# Reading the interface between a minibinder and a TfoX/Sxy family protein

The surface this binder covers is a patch of strands and loops on a bacterial TfoX/Sxy family protein, where methionines and phenylalanines lie beside arginines and lysines. The 93-residue binder meets it mainly with its second and fifth helices.

Target: MKKRSRPRRATGDRASPRQRQTGAPRADTLTPRLRSLLSGRHGIEERRMFGGTAFLLNGHMICGVQGDALVLRLGSEGAAAALEQPRTRPMDFTGKPLASMIYVDVAGYRQQADLRGWVEQAVRFARTLPPK

Starting binder: MSEEEIEKVLDKLEKLVDENSDKFSDEFIKRLLYLVLTNGRGVSKEEAKKVAESKNRKEAIKIFKKIGKKHPEMFPELLFLEDILEEEAKQNQ

Computed backbone of the complex, before any changes:
Amino acid sequence: MKKRSRPRRATGDRASPRQRQTGAPRADTLTPRLRSLLSGRHGIEERRMFGGTAFLLNGHMICGVQGDALVLRLGSEGAAAALEQPRTRPMDFTGKPLASMIYVDVAGYRQQADLRGWVEQAVRFARTLPPK
Amino acid sequence: MSEEEIEKVLDKLEKLVDENSDKFSDEFIKRLLYLVLTNGRGVSKEEAKKVAESKNRKEAIKIFKKIGKKHPEMFPELLFLEDILEEEAKQNQ
């Protein structure tokens, strides 16, 4: 009986190198989910912004991905209401919370219905703005 | 984006900062501009630090404009910044 004492060895033991190239510790599943909700809508653009992905409606950022957090622009009333809910947090990197922007953690958007609700709220706010 | 369109947005940003001086602290403006630069593509950390090290918001926005003219790829971030400044000015009334 051949003892496989070659630890992990081996050239073929590793999952294929191709899997490793695509197998980052956690694949970004939020961006494709946002695309499925938004792509094809009139006025929607997807862009790289702030080191992540953002979606714009008629020139206004509406939502995006930063790390694993969902970024939302809800306007001052929408953001204030959203911050009363669990799994949301203010965007306060400037030394104070921005009035119209929030983050939602993974648990707050894990269910597709929750993500859809957030995204539609952001879309509704952006539609109140004049196009850029 | 044409150089004229970028300069127009940069001039509007400076106007927003100037016209709302009672609604923004220098630290708020400097942090916001710095974040935009450090999260934008193509801007070096050395360039962005000049904004963070500025004396006040007026100097910060002047430096930011010079950087923005050299980095047209930041135009979407400039539009976002315009929106944020307009909304924040309303909240501090």

All structures and binding effects here are computed, not measured. Each mutant is made from, and compared with, the best design so far, called the reference.

## Aspartate 83 to glycine, glutamate 87 to isoleucine

Is this mutant predicted to bind better or worse than the reference?

Result: Far worse. In the reference's fifth helix, both acids form salt bridges with target Arg73, and Asp83 also pairs with target Lys132. Neither replacement carries a charge, and the mutant cannot be placed reliably on the target.

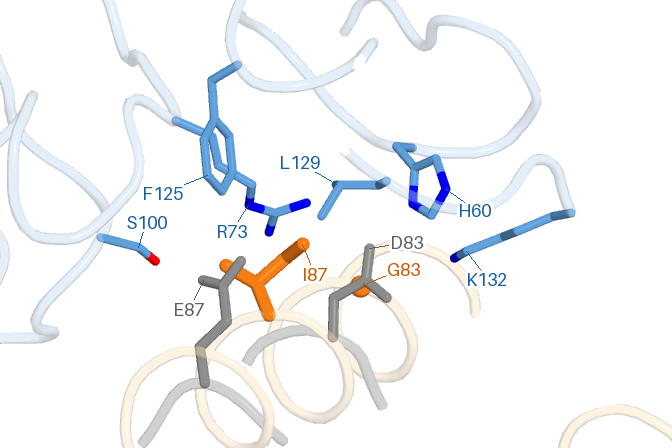
Binder mutations aspartate 83 to glycine and glutamate 87 to isoleucine near target His60, Arg73, Ser100 and Lys132, with old side chains gray, new ones orange and target residues blue. Here and below, any dashes link polar atoms that lie close in one sampled model; the text counts only contacts that most of the models share.

## Arginine 41 to glutamate, leucine 79 to tyrosine, glutamate 88 to lysine

If we make these mutations, do we lose predicted affinity?

Result: Yes, it falls. Loop residue 41 turns a like-charge encounter with target Arg48 into a salt bridge. However, Lys88 gives up glutamate's bonds to target Lys96 and Ala99, and Tyr79 only grazes target Leu56 and Lys132. These losses may outweigh the new pairing.

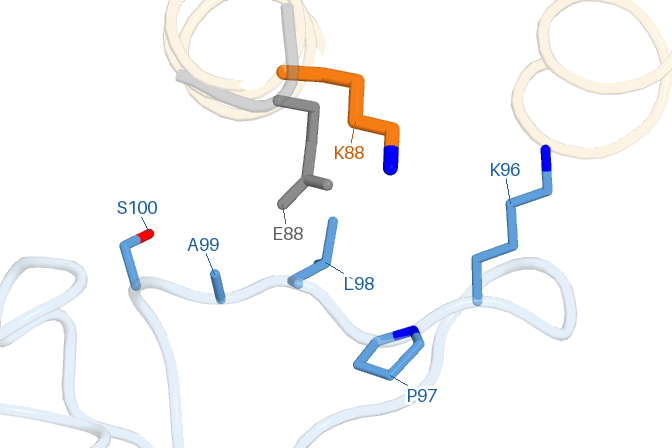
Glutamate 88 to lysine, beside target Lys96, Pro97, Leu98 and Ala99.

## Lysine 65 to alanine, proline 76 to serine, leucine 79 to serine

Do these mutations compromise recognition of the target in the model?

Result: Yes, predicted recognition suffers. Pro76 packs against target Arg47 and Met49, and Leu79 against target Lys132. The serines offer backbone hydrogen bonds instead, perhaps a poor trade for nonpolar contact. Position 65 makes no lasting contact either way.

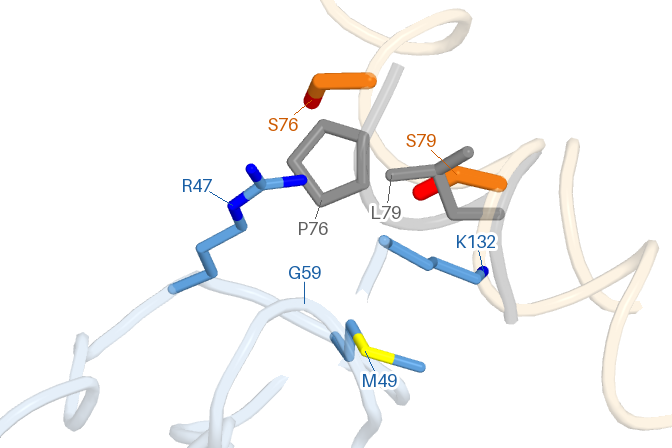
Proline 76 and leucine 79 to serine, near target Arg47, Met49 and Lys132.

## Asparagine 39 to lysine, leucine 79 to serine

Where does this mutant's predicted binding land relative to the reference?

Result: About on par, and the reference stays. Lys39 rests on target Phe50 as asparagine does, while Ser79 hydrogen-bonds to target Lys132. Serine seems tolerable here, which points suspicion for the previous loss toward position 76 or 65.

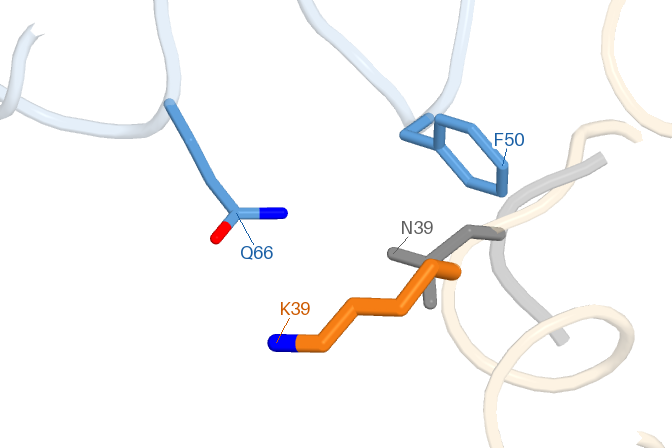
Asparagine 39 to lysine, near target Phe50 and Gln66.

## Arginine 31 to lysine, lysine 69 to arginine, glutamate 87 to aspartate

Can this mutant out-bind the reference in the prediction?

Result: Yes, and it becomes the reference. Asp87 keeps the salt bridge to target Arg73 and the hydrogen bond to target Ser100, and now packs against that serine too. Binder Asp83 gains a hydrogen bond to the target's Met61 backbone. The shorter acid may fit more snugly, though no mutant isolates it. Lys31 still lies on target Thr94, and position 69 stays off the interface.

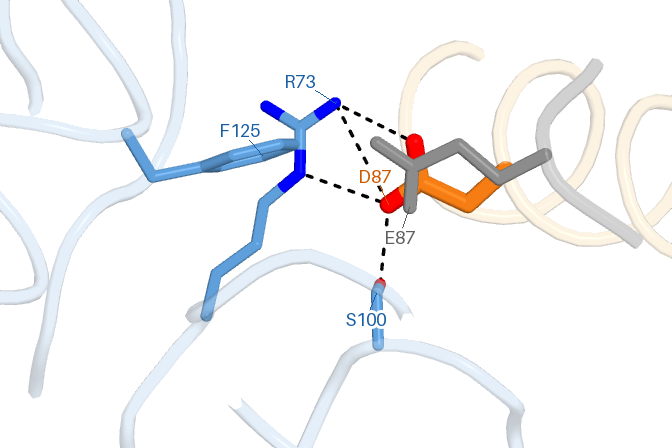
Glutamate 87 to aspartate, near target Arg73, Ser100 and Phe125.

## Lysine 31 to asparagine, asparagine 39 to methionine

Do these mutations weaken the predicted interaction?

Result: Yes, they weaken it. Both second-helix positions keep their target partners, Thr94 and Phe50 respectively, so direct contacts explain little. Elsewhere, binder Glu88 loses its salt bridge with target Lys96.

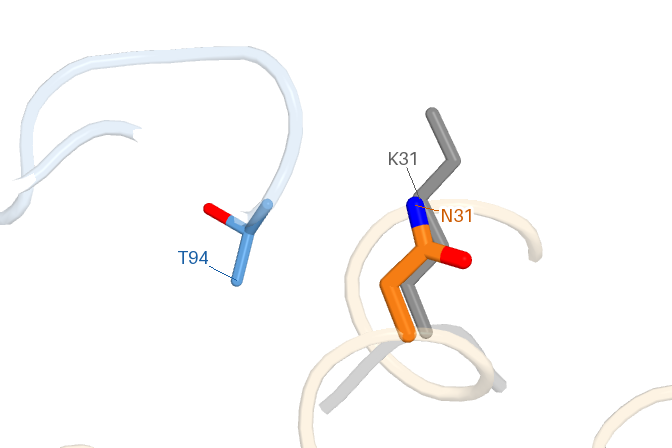
Lysine 31 to asparagine, beside target Thr94.

## Phenylalanine 28 to tyrosine, aspartate 83 to glutamine

Do these mutations leave predicted binding better or worse?

Result: Worse. Neutral Gln83 can hydrogen-bond to target Arg73 but cannot replace aspartate's salt bridges to Arg73 and Lys132. Binder Glu82 also lets go of that lysine. Tyr28 keeps target Thr94 but loses Lys96 and Leu98, so either mutation could be responsible.

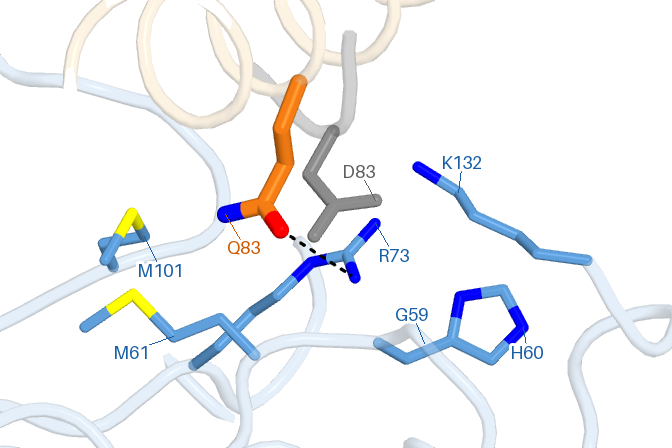
Aspartate 83 to glutamine, near target Met61, Arg73 and Lys132.

## Valine 36 to isoleucine, leucine 79 to tyrosine, aspartate 83 to glutamate

Does this combination cost us predicted affinity?

Result: Yes, it drops. Glu83 preserves the salt bridges to target Arg73 and Lys132, and Ile36 packs more fully on target Phe50. Tyr79 loses leucine's light touch on the target, but the contacts do not clearly explain the decline.

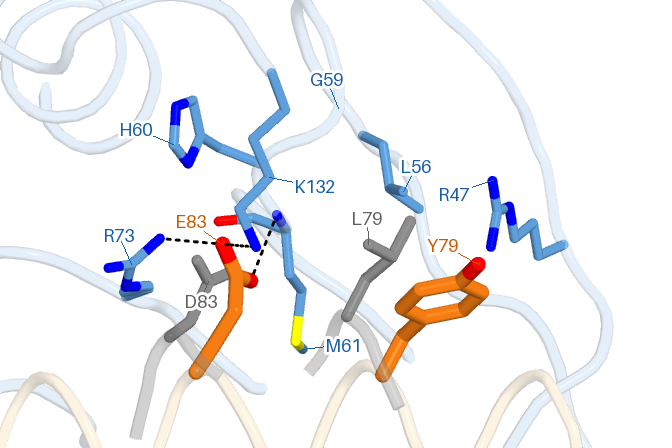
Aspartate 83 to glutamate and leucine 79 to tyrosine, near target Leu56, His60, Arg73 and Lys132.

## Phenylalanine 28 to isoleucine, leucine 32 to valine, aspartate 87 to phenylalanine

Is recognition of the target expected to suffer?

Result: Yes, severely. No dependable bound arrangement emerges. Phenylalanine cannot reproduce Asp87's bonds to target Arg73 and Ser100, while the other mutations shrink side chains that cover the target's Phe93 to Leu98 loop. Any of these could contribute.

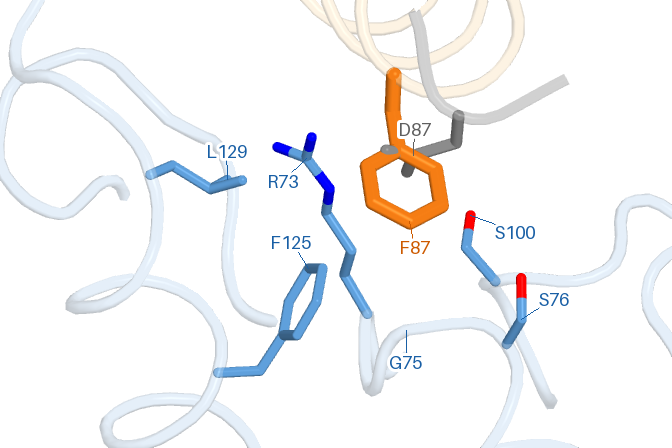
Aspartate 87 to phenylalanine, near target Arg73, Ser100 and Phe125.

## Lysine 31 to glutamine, leucine 32 to phenylalanine, leucine 79 to methionine

Where does the model place this mutant relative to the reference?

Result: Below it. Gln31 only brushes target Thr94, where lysine packs, and binder Glu88 loses its pairing with target Lys96. Phe32 keeps leucine's target partners, Phe93 and Thr94, and Met79 settles against target Lys132, apparently without compensating.

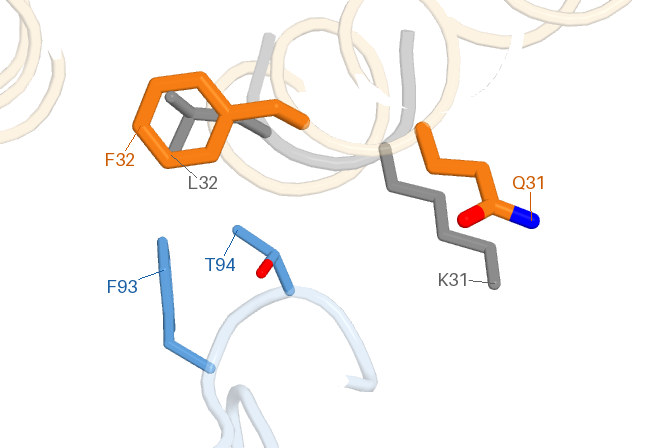
Leucine 32 to phenylalanine and lysine 31 to glutamine, beside target Phe93 and Thr94.

## Leucine 32 to isoleucine, leucine 35 to threonine

Is this mutant predicted to out-bind the reference?

Result: Yes, and both mutations are carried forward. The new side chains, each branched near the backbone, keep their hold on target Phe93. Binder Val36 and Phe80 now reach that ring too, although binder Phe28 loses some packing. The second helix may be seating differently around the ring.

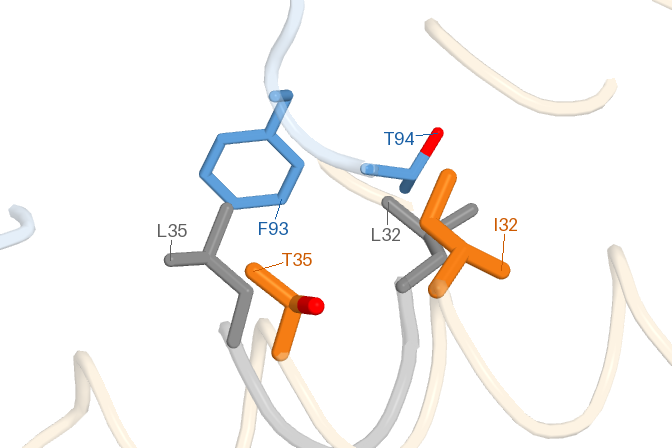
Leucine 32 to isoleucine and leucine 35 to threonine, beside target Phe93 and Thr94.

## Glycine 40 to tyrosine, aspartate 87 to glutamine, glutamine 93 to aspartate

Do these mutations loosen the modelled interaction?

Result: Yes, greatly. Gln87 hydrogen-bonds to target Ser76 but loses aspartate's bonds to target Arg73 and Ser100. Neither binder Tyr40 nor binder Asp93 finds a stable partner. The missing charge at 87 is a likely cause, although replacing a loop glycine could also strain the binder.

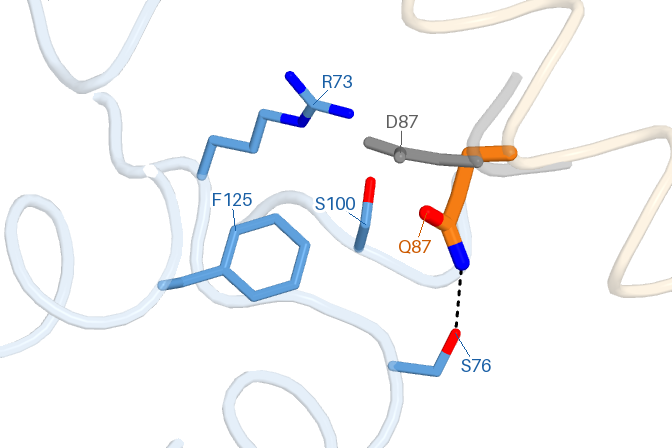
Aspartate 87 to glutamine, near target Arg73, Ser76 and Ser100.

## Phenylalanine 80 to leucine, aspartate 87 to serine

Should we expect better or worse binding from this pair?

Result: Much worse, by prediction. Phe80 sits among target Met49, Phe50, Met61, Met91 and Phe93. The smaller leucine loses the last two while picking up target Met101. Ser87 reduces the salt bridge with target Arg73 to a hydrogen bond. Both changes plausibly hurt.

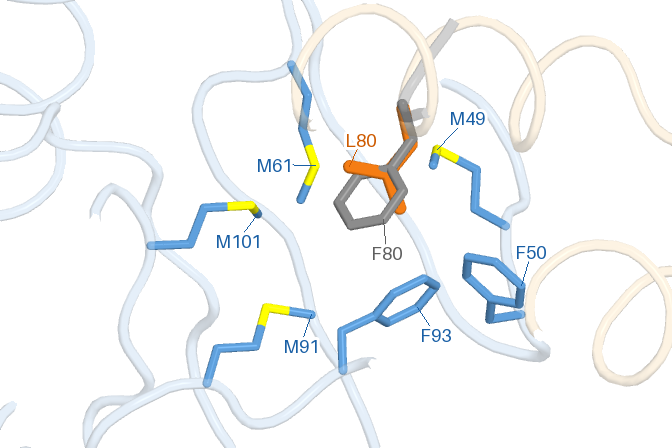
Phenylalanine 80 to leucine, among target Met49, Phe50, Met61, Met91, Phe93 and Met101.

## Arginine 41 to glutamate, phenylalanine 75 to glutamate, glutamate 88 to leucine

If we make these mutations, is predicted affinity lost?

Result: No, we gain it, and this mutant becomes the reference. Leu88 gives up a hydrogen bond to the target's Ala99 backbone but packs on target Lys96 as well as Leu98; a lysine's long stem can suit a nonpolar neighbor. Binder Gln91 now bonds to the target backbone at Pro97 and Ala99. Glu41 only skims target Arg48 and Glu75 has no steady partner, though both may complement this basic surface from a distance.

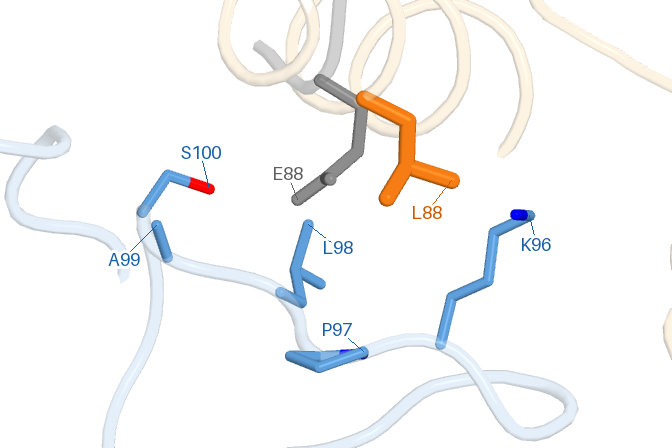
Glutamate 88 to leucine, beside target Lys96, Pro97, Leu98 and Ala99.

## Asparagine 39 to alanine, leucine 79 to valine, isoleucine 84 to leucine

Do these mutations impair predicted recognition?

Result: Yes, it declines. Ala39 still touches target Phe50, and Leu84 keeps target Phe93 and Leu98. Val79 trades a backbone hydrogen bond to target Lys132 for packing, and binder Phe80 slips off target Phe93. These modest shifts leave the cause uncertain.

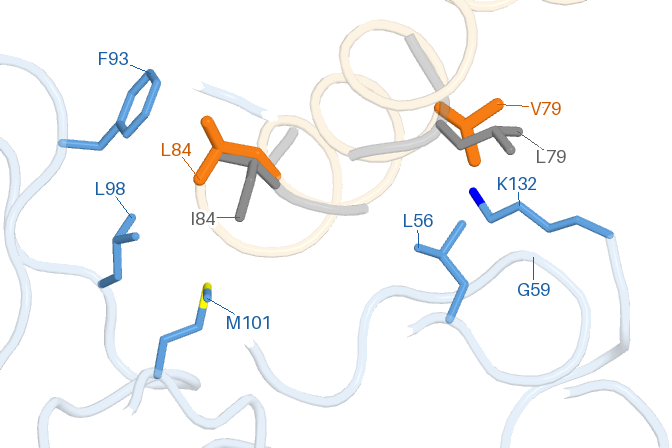
Isoleucine 84 to leucine and leucine 79 to valine, near target Phe93, Leu98 and Lys132.

## Phenylalanine 28 to leucine, glutamate 77 to phenylalanine, aspartate 83 to leucine

Where does this mutant land in predicted binding?

Result: Far below the reference. Leu83 packs on target Met61, Arg73 and Met101 but forfeits aspartate's salt bridges, probably leaving the target's charges poorly satisfied. Binder residues 79 and 82 also lose their bonds to target Lys132. Leu28 and Phe77 make only glancing contacts where their predecessors pack.

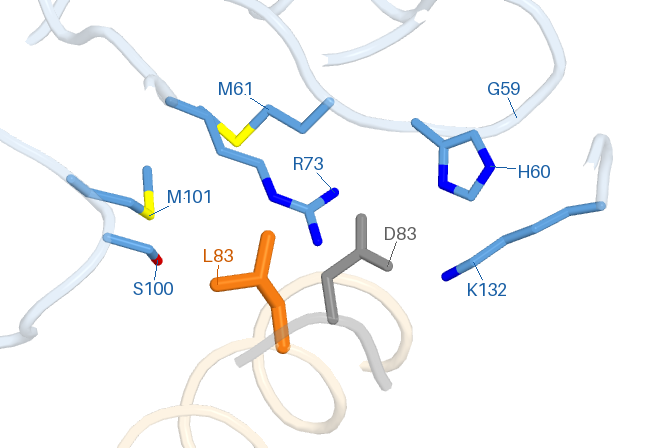
Aspartate 83 to leucine, near target His60, Met61, Arg73, Met101 and Lys132.

## Threonine 38 to alanine, glutamate 77 to tyrosine

Can this mutant beat the reference's predicted binding?

Result: Yes, and it becomes the reference. Tyr77 keeps the packing on target Met49 and Phe50 and adds a hydrogen bond to the Phe50 backbone, so a ring with a polar tip seems to suit this spot. Binder Glu75 pairs with target Arg47, despite lying near target Glu45, and binder Leu79 packs on target Leu56. Position 38 stays out of contact, though an indirect contribution is possible.

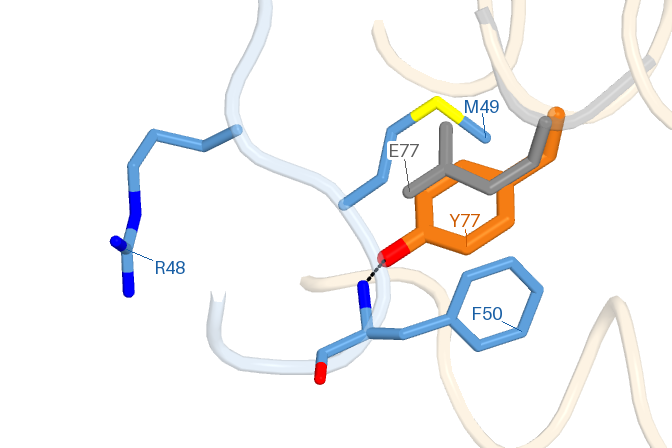
Glutamate 77 to tyrosine, beside target Arg48, Met49 and Phe50.

## What this target wants from a binder

That last mutant is the best design overall. It is predicted to bind far better than the starting design, and its interface is modelled with confidence.

Final binder: MSEEEIEKVLDKLEKLVDENSDKFSDEFIKKILYTVLANGEGVSKEEAKKVAESKNRKEAIKIFKKIGRKHPEMEPYLLFLEDILEDLAKQNQ

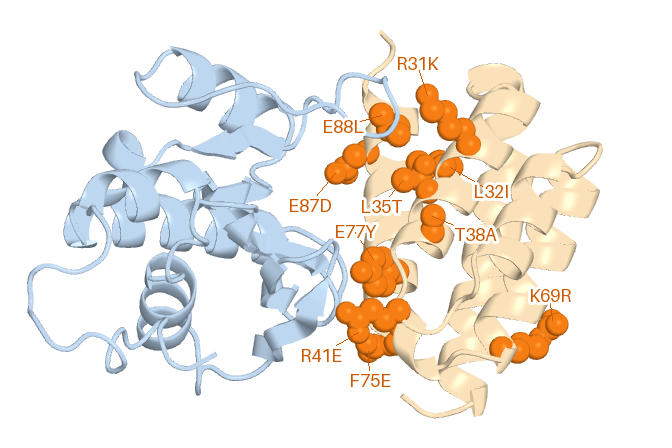
The final complex, with the target pale blue, the binder pale orange and side chains that differ from the start as orange spheres.

The predictions favor aspartates at binder positions 83 and 87 facing target Arg73, with Asp83 and Glu82 also engaging target Lys132. Every mutant that removes the charge at 83 or 87 fares worse, usually much worse, although each carries other mutations too.

Beside these acids, the predictions favor nonpolar packing: binder Phe80 among target Met49, Phe50, Met61 and Phe93, with binder Pro76 and Tyr77 also covering Met49. Along the target's Phe93 to Ala99 loop, the favored binder residues are Phe28, Lys31, Ile32, Thr35, Ile84 and Leu88, with Gln91 bonding to the backbone.

On the same evidence, avoid uncharged residues at 83 and 87, and be wary of replacing Phe28, shrinking Phe80, or placing tyrosine at 79 or lysine at 88. Because the mutations arrive in groups, these preferences remain inferences from predicted binding.